# Editing a nanobody against a Bacteroidota guanylate cyclase domain protein

A valine, set between a proline and a phenylalanine in a target loop, sat in the middle of this binding site. Nearby lay an asparagine-bearing helix and an acidic patch. The target was a guanylate cyclase domain-containing protein from Bacteroidota, and the binder was a 120-residue nanobody.

Target sequence: MKYQKRICCFIDILGFKKHIDETVNDNGEENIKKIESIKHILKLTKKITNDLGFSKSKVITYFSDSIVISYKYDEPSQLFYTILDLLYVSFELANKGYLTRGGVSVGKLVHSSKYIFGPALVEAYDLESKKAKFPRIIVSEEVIKIGVTHRKDFHSEKDESEYLMNILTLDDDGYYFIDYITKASSEFDDLEYDLFYYIQNIKKSFFTNYKNETLDVKEKLDWLKIKLNNHIKQIQENVKNPVFDSEIRDLYSSLTNVK

Starting nanobody: QVQLQESGGGLVQAGGSLRLSCAASGSTSIINAMGWYRQAPGKEREFVAGITSSGRTSYADSVKGRFTISRDNDTVYLQMNSLKPEDTAVYYCAAFPSIAGSGSDYKEYWGQGTQVTVSS

Backbone model:
Amino acid sequence: MKYQKRICCFIDILGFKKHIDETVNDNGEENIKKIESIKHILKLTKKITNDLGFSKSKVITYFSDSIVISYKYDEPSQLFYTILDLLYVSFELANKGYLTRGGVSVGKLVHSSKYIFGPALVEAYDLESKKAKFPRIIVSEEVIKIGVTHRKDFHSEKDESEYLMNILTLDDDGYYFIDYITKASSEFDDLEYDLFYYIQNIKKSFFTNYKNETLDVKEKLDWLKIKLNNHIKQIQENVKNPVFDSEIRDLYSSLTNVK
Amino acid sequence: QVQLQESGGGLVQAGGSLRLSCAASGSTSIINAMGWYRQAPGKEREFVAGITSSGRTSYADSVKGRFTISRDNDTVYLQMNSLKPEDTAVYYCAAFPSIAGSGSDYKEYWGQGTQVTVSS
């Protein structure tokens, strides 16, 4: 009936069309294993989004390879909890071999179980489709300022900004993004081992056939490669600290850049 | 900001035992690993023992089997048994951010040190 001002997140799972195309060959014959893989992705996405945090205003709509999540914009620290939710989505999907692209807007939106429409949705979609460019969910400085304004009463502006920057990274084009690559450590139980295997899983999932990918896919993977290799370099310096035992140092000595 | 306060140093006979403590205060949520280093007169500071937030421990070869590091939240302990005169040094507590840490926020924190003297 009436617009609410909401945080709107439009998220796309990359490569979904290719996965669908692989379910039927040129003769119309179905590949049952690949169809089951599609069902697995959709179930995984729903499970991941069902495990998201604790906002009473959260509404989620699923459409094929797209997810739209929205929240009331002015709940205390709601942008921070939104960013945590998006980190979890990005991290869990990446760890299962799926990259995401997306955009976060704040504006007028109708979002219910039956309807979704409004300027915030159009803006989030445009951010995802036209501005993200790479496998990242982007957040503008304007949206960040709104989130800091509506922080919890007992948080200073500086504190709220620091909480956001524990997850967000400023990219070369001036957009912030949810840094599932270098800032996902809060998702790990056994940090030193889990981080290593997360990096190895990303390398295996996205770079095994990298050289054979189309130019468009390579461009997106090049962005990921640069971020990952920079992170590996920093980790290799950090692991020299003798507080990490020889088992951990030996483990990370096998960690190599993506070529 | 993180502050580290050592205690428990002193004079002990060879073969004796001593227990060092280090309490961290301030913005301790950024600490992921803590440890002990030592420096004897005229020598470089050397690693003694470390412990991560996941509970992993590491020891210098010279102290393995004699020293035990443990951690209770933001306090780290070093139990030193079978002490030798060559263990005589100033012992420093240190705290470090995560293995994944990067940028200007990566910072090491050090205590002021506590003297351990092992007499023969």
């Amino acid at each position: 009936m009436k617009y609410q001002k909401r945080i709107c997140c439009f998220i796309d799972i990359l490569g979904f069309k290719k996965h669908i195309d692989e379910t039927v060959n040129d003769n119309g014959e179905e590949n049952i294993k690949k169809i089951e893989s599609i069902k697995h992705i959709l179930k995984l996405t729903k499970k991941i989004t069902n495990d998201l945090g604790f906002s009473k205003s959260k509404v989620i709509t699923y459409f094929s390879d797209s997810i739209v999540i929205s929240y009331k914009y002015d709940e205390p620290s709601q942008l921070f909890y939104t960013i945590l939710d998006l980190l979890y989505v990005s991290f869990e999907l990446a760890n299962k071999g799926y990259l995401t692209r997306g955009g976060v807007s704040v504006g007028k939106l109708v979002h219910s179980s039956k309807y979704i429409f409004g300027p915030a949705l159009v803006e989030a979609y445009d951010l995802e489709s036209k501005k993200a460019k790479f496998p990242r969910i982007i957040v503008s400085e304007e949206v960040i300022k709104i989130g800091v304004t509506h922080r919890k009463d007992f948080h200073s502006e500086k504190d709220e900004s620091e909480y956001l920057m524990n997850i967000l990274t400023l990219d070369d084009d001036g957009y912030y993004f949810i840094d599932y690559i270098t800032k996902a450590s809060s998702e790990f139980d056994d940090l030193e081992y889990d981080l290593f295997y997360y990096i190895q899983n990303i390398k295996k999932s996205f770079f095994t056939n990298y050289k054979n990918e189309t130019l468009d896919v390579k461009e997106k993977l090049d962005w990921l490669k640069i971020k990952l290799n920079n992170h590996i370099k920093q980790i290799q310096e950090n692991v020299k600290n003798p507080v990490f035992d020889s088992e951990i140092r030996d483990l990370y000595s096998s960690l190599t850049n993506v070529k | 900001q993180v502050q580290l306060q050592e205690s428990g140093g002193g004079l002990v006979q060879a073969g004796g035992s001593l227990r060092l403590s280090c309490a961290a205060s301030g913005s301790t949520s950024i600490i992921n690993a803590m440890g002990w280093y030592r420096q004897a007169p005229g020598k470089e500071r050397e690693f003694v023992a470390g412990i991560t937030s996941s509970g992993r421990t590491s020891y210098a070869d010279s102290v393995k089997g004699r020293f035990t590091i443990s951690r209770d939240n933001d306090t780290v302990y070093l139990q030193m048994n079978s002490l030798k005169p060559e263990d005589t040094a100033v012992y420093y507590c240190a705290a470090f951010p995560s293995i994944a840490g990067s940028g200007s926020d990566y910072k090491e924190y050090w205590g002021q040190g506590t003297q351990v003297t092992v007499s023969s």

Every structure and binding effect here was computed, and none was measured. Numbering runs sequentially along each chain, without an antibody scheme. Each variant was compared with the parent sequence, the best design up to that point.

## 1. S54Y/F96Y/G103P

In the binder's CDR2, Ser54 hydrogen-bonded to target Glu192. In CDR3, Phe96 rested against target Asn241 and Val243, while Gly103 grazed Gln234.

Following these edits, the complex was predicted to be less stable. Tyr54 lay against target Asp190, Leu191 and Glu192 without the hydrogen bond, Tyr96 kept the old contacts, and Pro103 met Gln234. An aromatic ring may have suited the acidic patch poorly, although no edit was isolated.

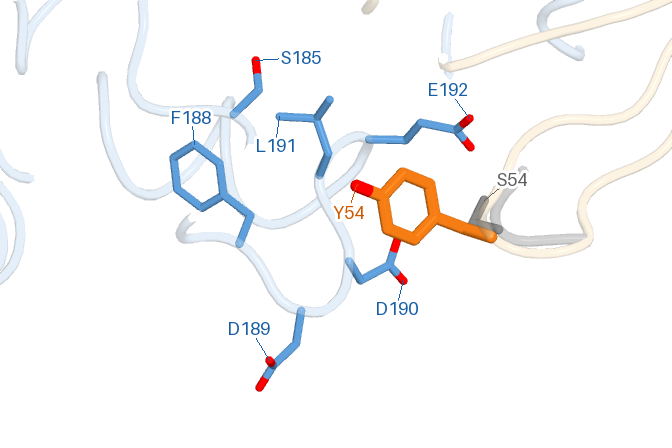
S54Y beside target Asp190, Leu191 and Glu192, with the old side chain gray, the new one orange and target residues blue. Here and below, any dashes link polar atoms that lie close in one sampled model; the discussion ignores those that don't recur across predictions.

## 2. G50Y/Y106H

Binder Gly50, in CDR2, only brushed target Val243, and Tyr106, in CDR3, leaned on target Asn238.

With G50Y/Y106H, predicted binding came out far weaker than for the parent sequence. The variant could not be placed reliably on the target. Glycine has no side chain, so a tyrosine there may have crowded Val243, though His106 could also have contributed.

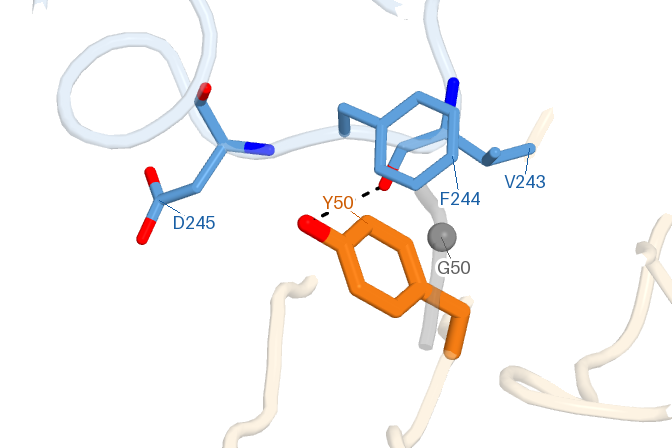
G50Y near target Val243, Phe244 and Asp245.

## 3. T57R/S58H/G101N

In CDR2, binder Thr57 skimmed target Asp245, while Ser58 touched that aspartate and hydrogen-bonded to the backbone of Pro242 and Val243. The backbone of binder Gly101, in CDR3, bonded to target Asn238.

With the parent sequence as the baseline, these edits sharply lowered predicted affinity. No dependable binding geometry emerged. One possibility was that histidine could not fit where serine's small hydroxyl had reached the loop backbone.

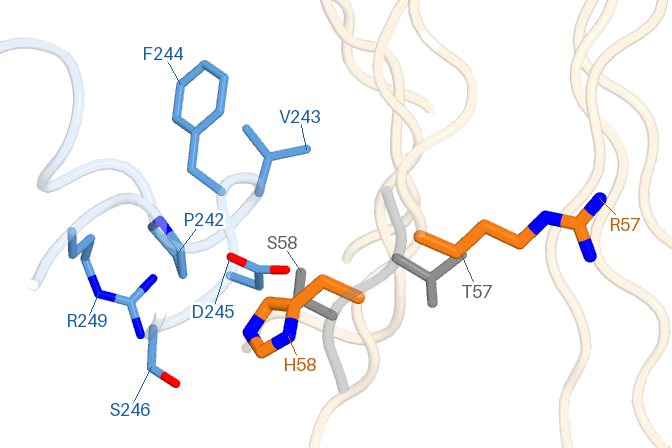
S58H and T57R beside the target stretch from Pro242 to Ser246.

## 4. I99L/A100S

Binder Ile99, in CDR3, nestled among target Leu191, Glu192, Ile235, Val239, Phe244 and Tyr252, its backbone bonded to Asn238. Binder Ala100 made glancing contacts, including with target Leu195 and His231.

Versus the parent sequence, this variant was predicted to be the weaker binder. Leu99 lost Leu191, Ile235 and the backbone bond, while Ser100 settled against Leu195 and gained a backbone bond to His231. Leucine branches farther from the backbone than isoleucine and may have seated differently in this largely hydrophobic pocket.

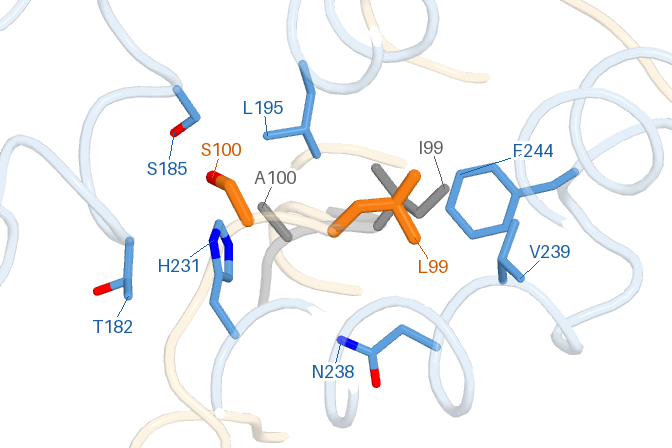
I99L and A100S among target Leu195, His231, Asn238, Val239 and Phe244.

## 5. S98K/Y106F

In CDR3, binder Ser98 lightly touched target Leu191 and Asn238, and Tyr106 lay against the same asparagine.

The computed verdict on this variant was strongly detrimental. Its position on the target was too uncertain to read contacts from. Lysine's length or charge, or the loss of tyrosine's hydroxyl, might have been responsible.

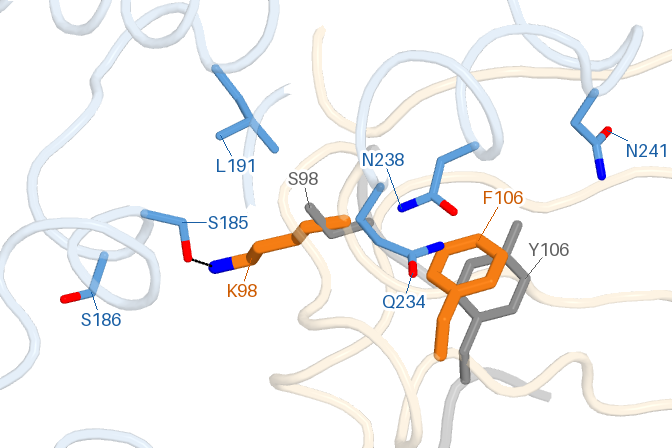
S98K and Y106F near target Leu191, Gln234, Asn238 and Asn241.

## 6. F96L/G101A/G103E

These edits all fell in CDR3, where binder Phe96 contacted target Asn241 and Val243, Gly101's backbone bonded to Asn238, and Gly103 grazed Gln234.

As for this variant, the binder was predicted to bind better, and it became the parent sequence. The new residues kept the old contacts, and binder Glu108 gained a hydrogen bond to target Asn241. Replacing flexible glycines may have steadied the loop, but no single edit could be credited.

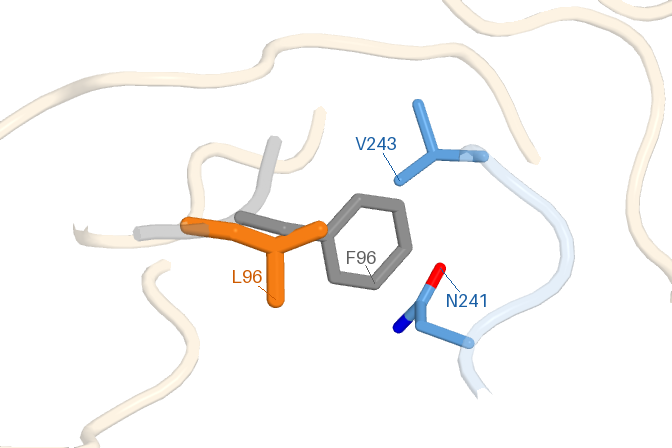
F96L beside target Asn241 and Val243.

## 7. S27N/S54N

Binder Ser27, in CDR1, was in faint contact with target Glu162, and Ser54 hydrogen-bonded to target Glu192.

Following these edits, the modelled complex was about equally stable, so the parent sequence stayed. Asn27 bonded to Glu162, and Asn54 to Asp190 and Glu192, while binder Ile99 traded target Leu191 and Ile235 for Leu195. Hydrogen bonds at an exposed surface often just replace bonds to water, which may explain the lack of gain.

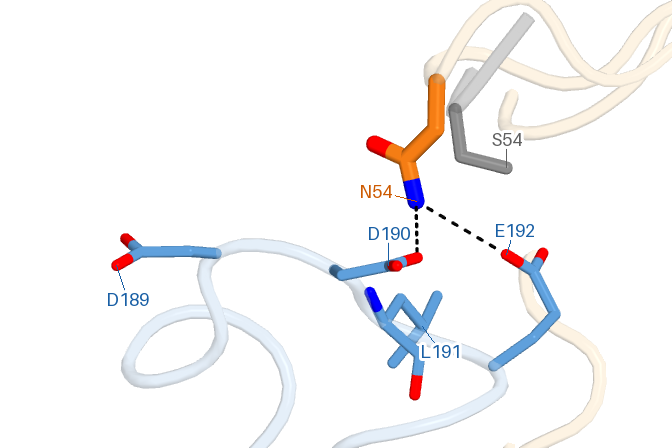
S54N beside target Asp189, Asp190, Leu191 and Glu192.

## 8. N32V/I51H/E103I

The old binder residues made only slight contacts: Asn32 (CDR1) with target Leu191 and Glu192, Ile51 (CDR2) with Val243, and Glu103 (CDR3) with Gln234.

With these edits, predicted binding came out much weaker. Val32 and His51 remained marginal, Ile103 pressed against Gln234, and binder Glu108 lost its bond to target Asn241. These modest shifts did not readily explain so large a drop.

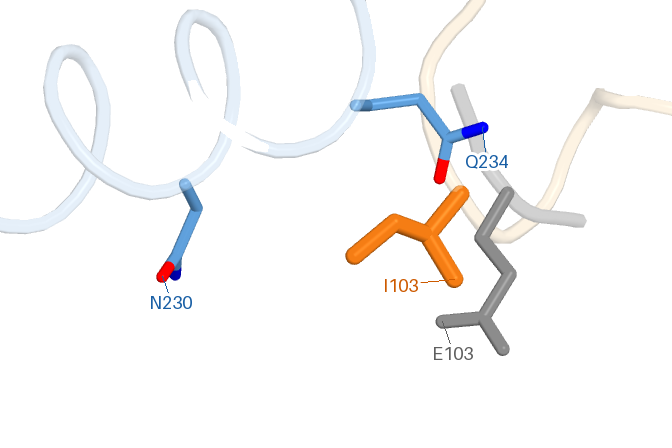
E103I near target Asn230 and Gln234.

## 9. S53R/S54A

In CDR2, binder Ser53 had no consistent partner on the target, while Ser54 bonded to target Glu192.

Relative to the parent sequence, S53R/S54A raised predicted affinity and was carried forward. Arg53 found no steady partner either, and Ala54 rested against target Asp190. Glu192 now took a hydrogen bond from binder Asn32 and a salt bridge from Arg56, although binder Ser58 lost its bond to target Pro242. Extra positive charge near the acidic patch may have helped, and the serine's bond to Glu192 appeared dispensable.

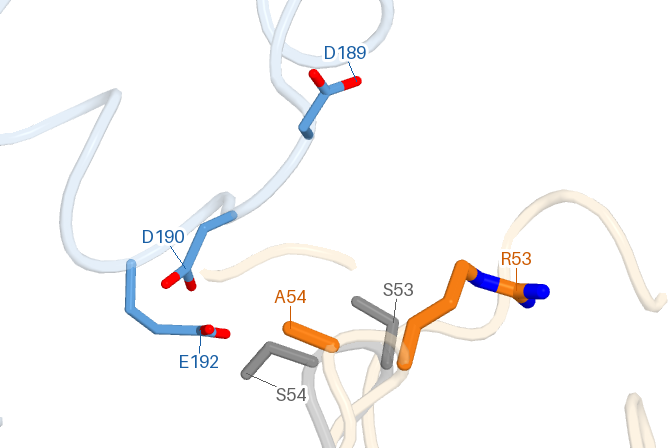
S54A and S53R near target Asp189, Asp190 and Glu192.

## 10. A33P/A54D/Y106W

Binder Ala33, in CDR1, contacted target Val243, and Ala54 touched Asp190. Binder Tyr106 lay against target Asn238 and bonded to its backbone.

Versus the parent sequence, this variant was probably the stronger binder by prediction, and it replaced that sequence. Pro33 reached both Val243 and Phe244, and Trp106 hydrogen-bonded to Asn238. Asp54 bonded to the backbone of target Leu191, despite sitting near the like charges of Asp190 and Glu192. Binder Arg53 now bonded to the backbone of target Ser185 and Phe188. These gains may together have outweighed the repulsion.

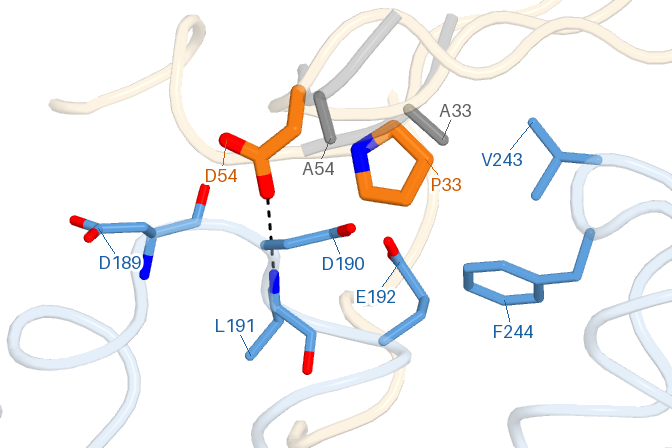
A54D and A33P with target Asp190, Leu191, Glu192, Val243 and Phe244.

## 11. R56K/S58D

Binder Arg56, in CDR2, lay along target Tyr193 and Ile248 and formed salt bridges with Asp245 and Glu247. Binder Ser58 bonded to the backbone of target Pro242 and Val243.

The computed verdict on R56K/S58D was heavily detrimental. No trustworthy arrangement of the complex was found. Lysine kept the charge but lacked arginine's flat, multi-donor tip, and aspartate could have been repelled by target Asp245.

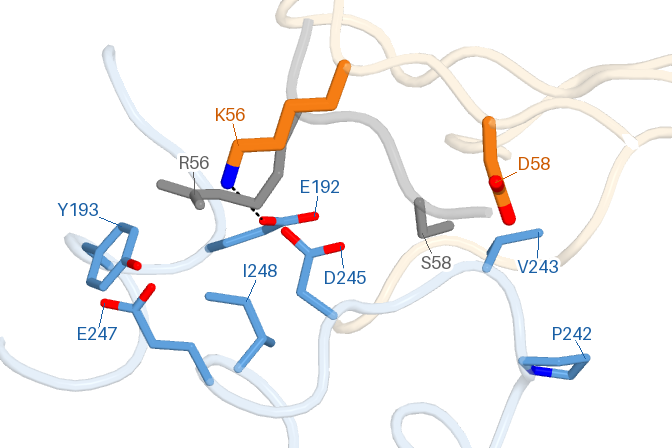
R56K and S58D near target Tyr193, Val243, Asp245, Glu247 and Ile248.

## 12. P33S/T52D/S58T

Binder Pro33 touched target Val243 and Phe244, Thr52 in CDR2 sat against Glu192 and Phe244, and Ser58 bonded to the backbone of Pro242 and Val243.

As for this variant, the binder was expected to bind far worse. Ser33 and Asp52 both lost Phe244, Asp52 brought negative charge close to Glu192, and Thr58 bonded only to Val243. Binder Arg56 also lost its salt bridge to target Glu247, gaining one to Glu192. Poorer nonpolar cover of Phe244 and charge repulsion were plausible causes.

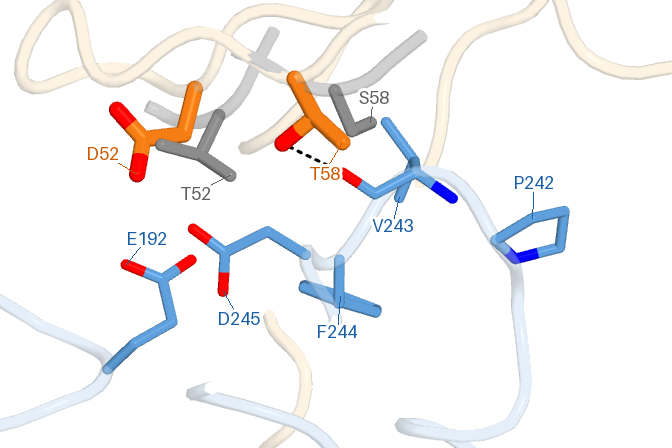
S58T and T52D with target Glu192 and Pro242 through Asp245.

## 13. M34D/T52H/W106S

Binder Met34, beside Pro33 in CDR1, scarcely reached target Val243. Thr52 contacted target Glu192 and Phe244, and Trp106 bonded to Asn238.

Following these edits, the complex was predicted to be much less stable. The binder had no well-defined placement. This methionine usually points into a nanobody's core, so aspartate might have disturbed the fold, though either of the other edits could have harmed the interface.

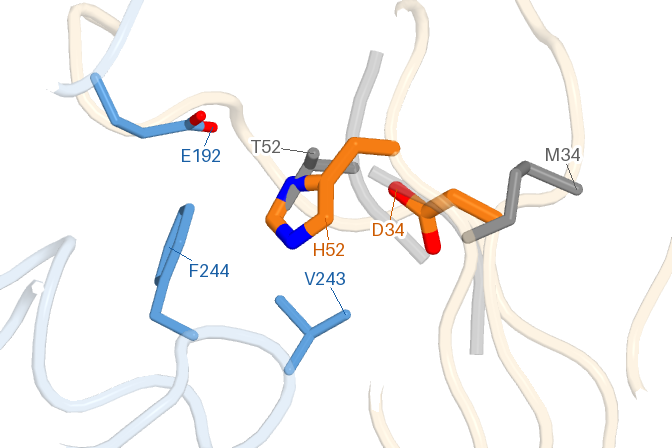
T52H and M34D near target Glu192, Val243 and Phe244.

## 14. G50R/T52I/S58A

Binder Gly50 brushed target Val243, Thr52 met Glu192 and Phe244, and Ser58 bonded to the target loop's backbone.

With these edits, computed binding came out far weaker, and the binding geometry was unresolved. Like tyrosine earlier, arginine may have been too large for position 50, while alanine removed the bonding hydroxyl at 58.

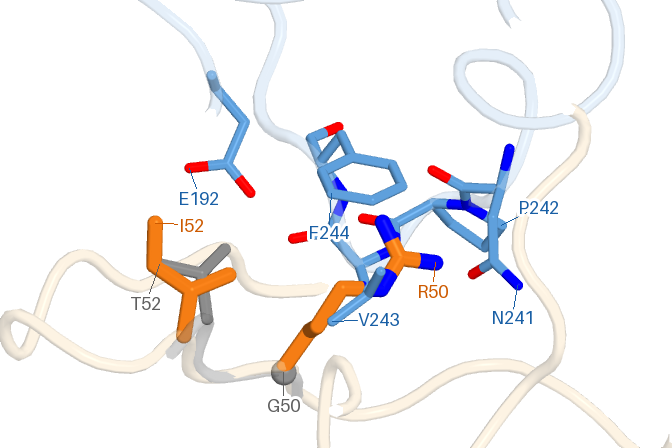
T52I and G50R, laid onto the parent sequence's pose, near target Glu192 and Asn241 through Phe244.

## What the predictions favored

The best design was variant 10, which carried A33P/S53R/S54D/F96L/G101A/G103E/Y106W. It was predicted to bind far better than the start, with a confidently modelled interface.

Final nanobody: QVQLQESGGGLVQAGGSLRLSCAASGSTSIINPMGWYRQAPGKEREFVAGITRDGRTSYADSVKGRFTISRDNDTVYLQMNSLKPEDTAVYYCAALPSIAASESDWKEYWGQGTQVTVSS

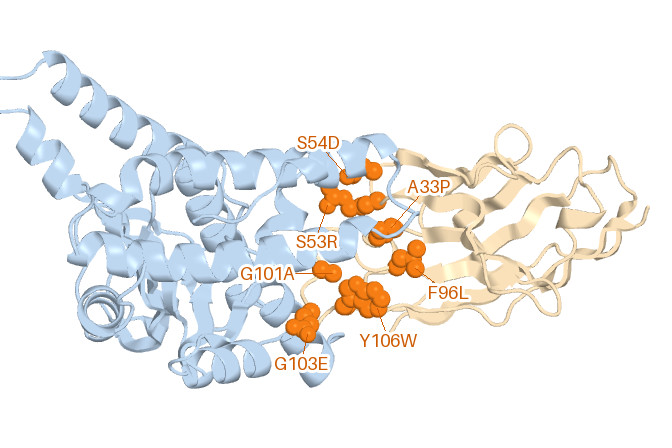
The whole final complex, with the target pale blue, the binder pale orange and side chains that differ from the start as orange spheres.

The predictions favored nonpolar cover for target Val243, supplied by binder Pro33, Leu96 and framework Phe47, with Thr52 against neighboring Phe244. Binder Ile99 filled the pocket by target Val239, Phe244 and Tyr252.

Around this core, the predictions favored well-placed hydrogen bonding. Binder Ser58 held the target loop's backbone, framework Tyr37 held Asn241, and Trp106 and the CDR3 backbone held Asn238. Arginines suited the acidic flanks, with binder Arg56 pairing with target Asp245 and Glu247, and Arg53 reaching the backbone of Ser185 and Phe188. Binder position 54 accepted small or modest side chains, even aspartate.

The changes to avoid were bulk at binder position 50, replacement of Thr52 or Ser58 and, less firmly, replacement of Arg56 or Ile99 with similar residues. Each was tested only alongside other edits, so these cautions remained inferences.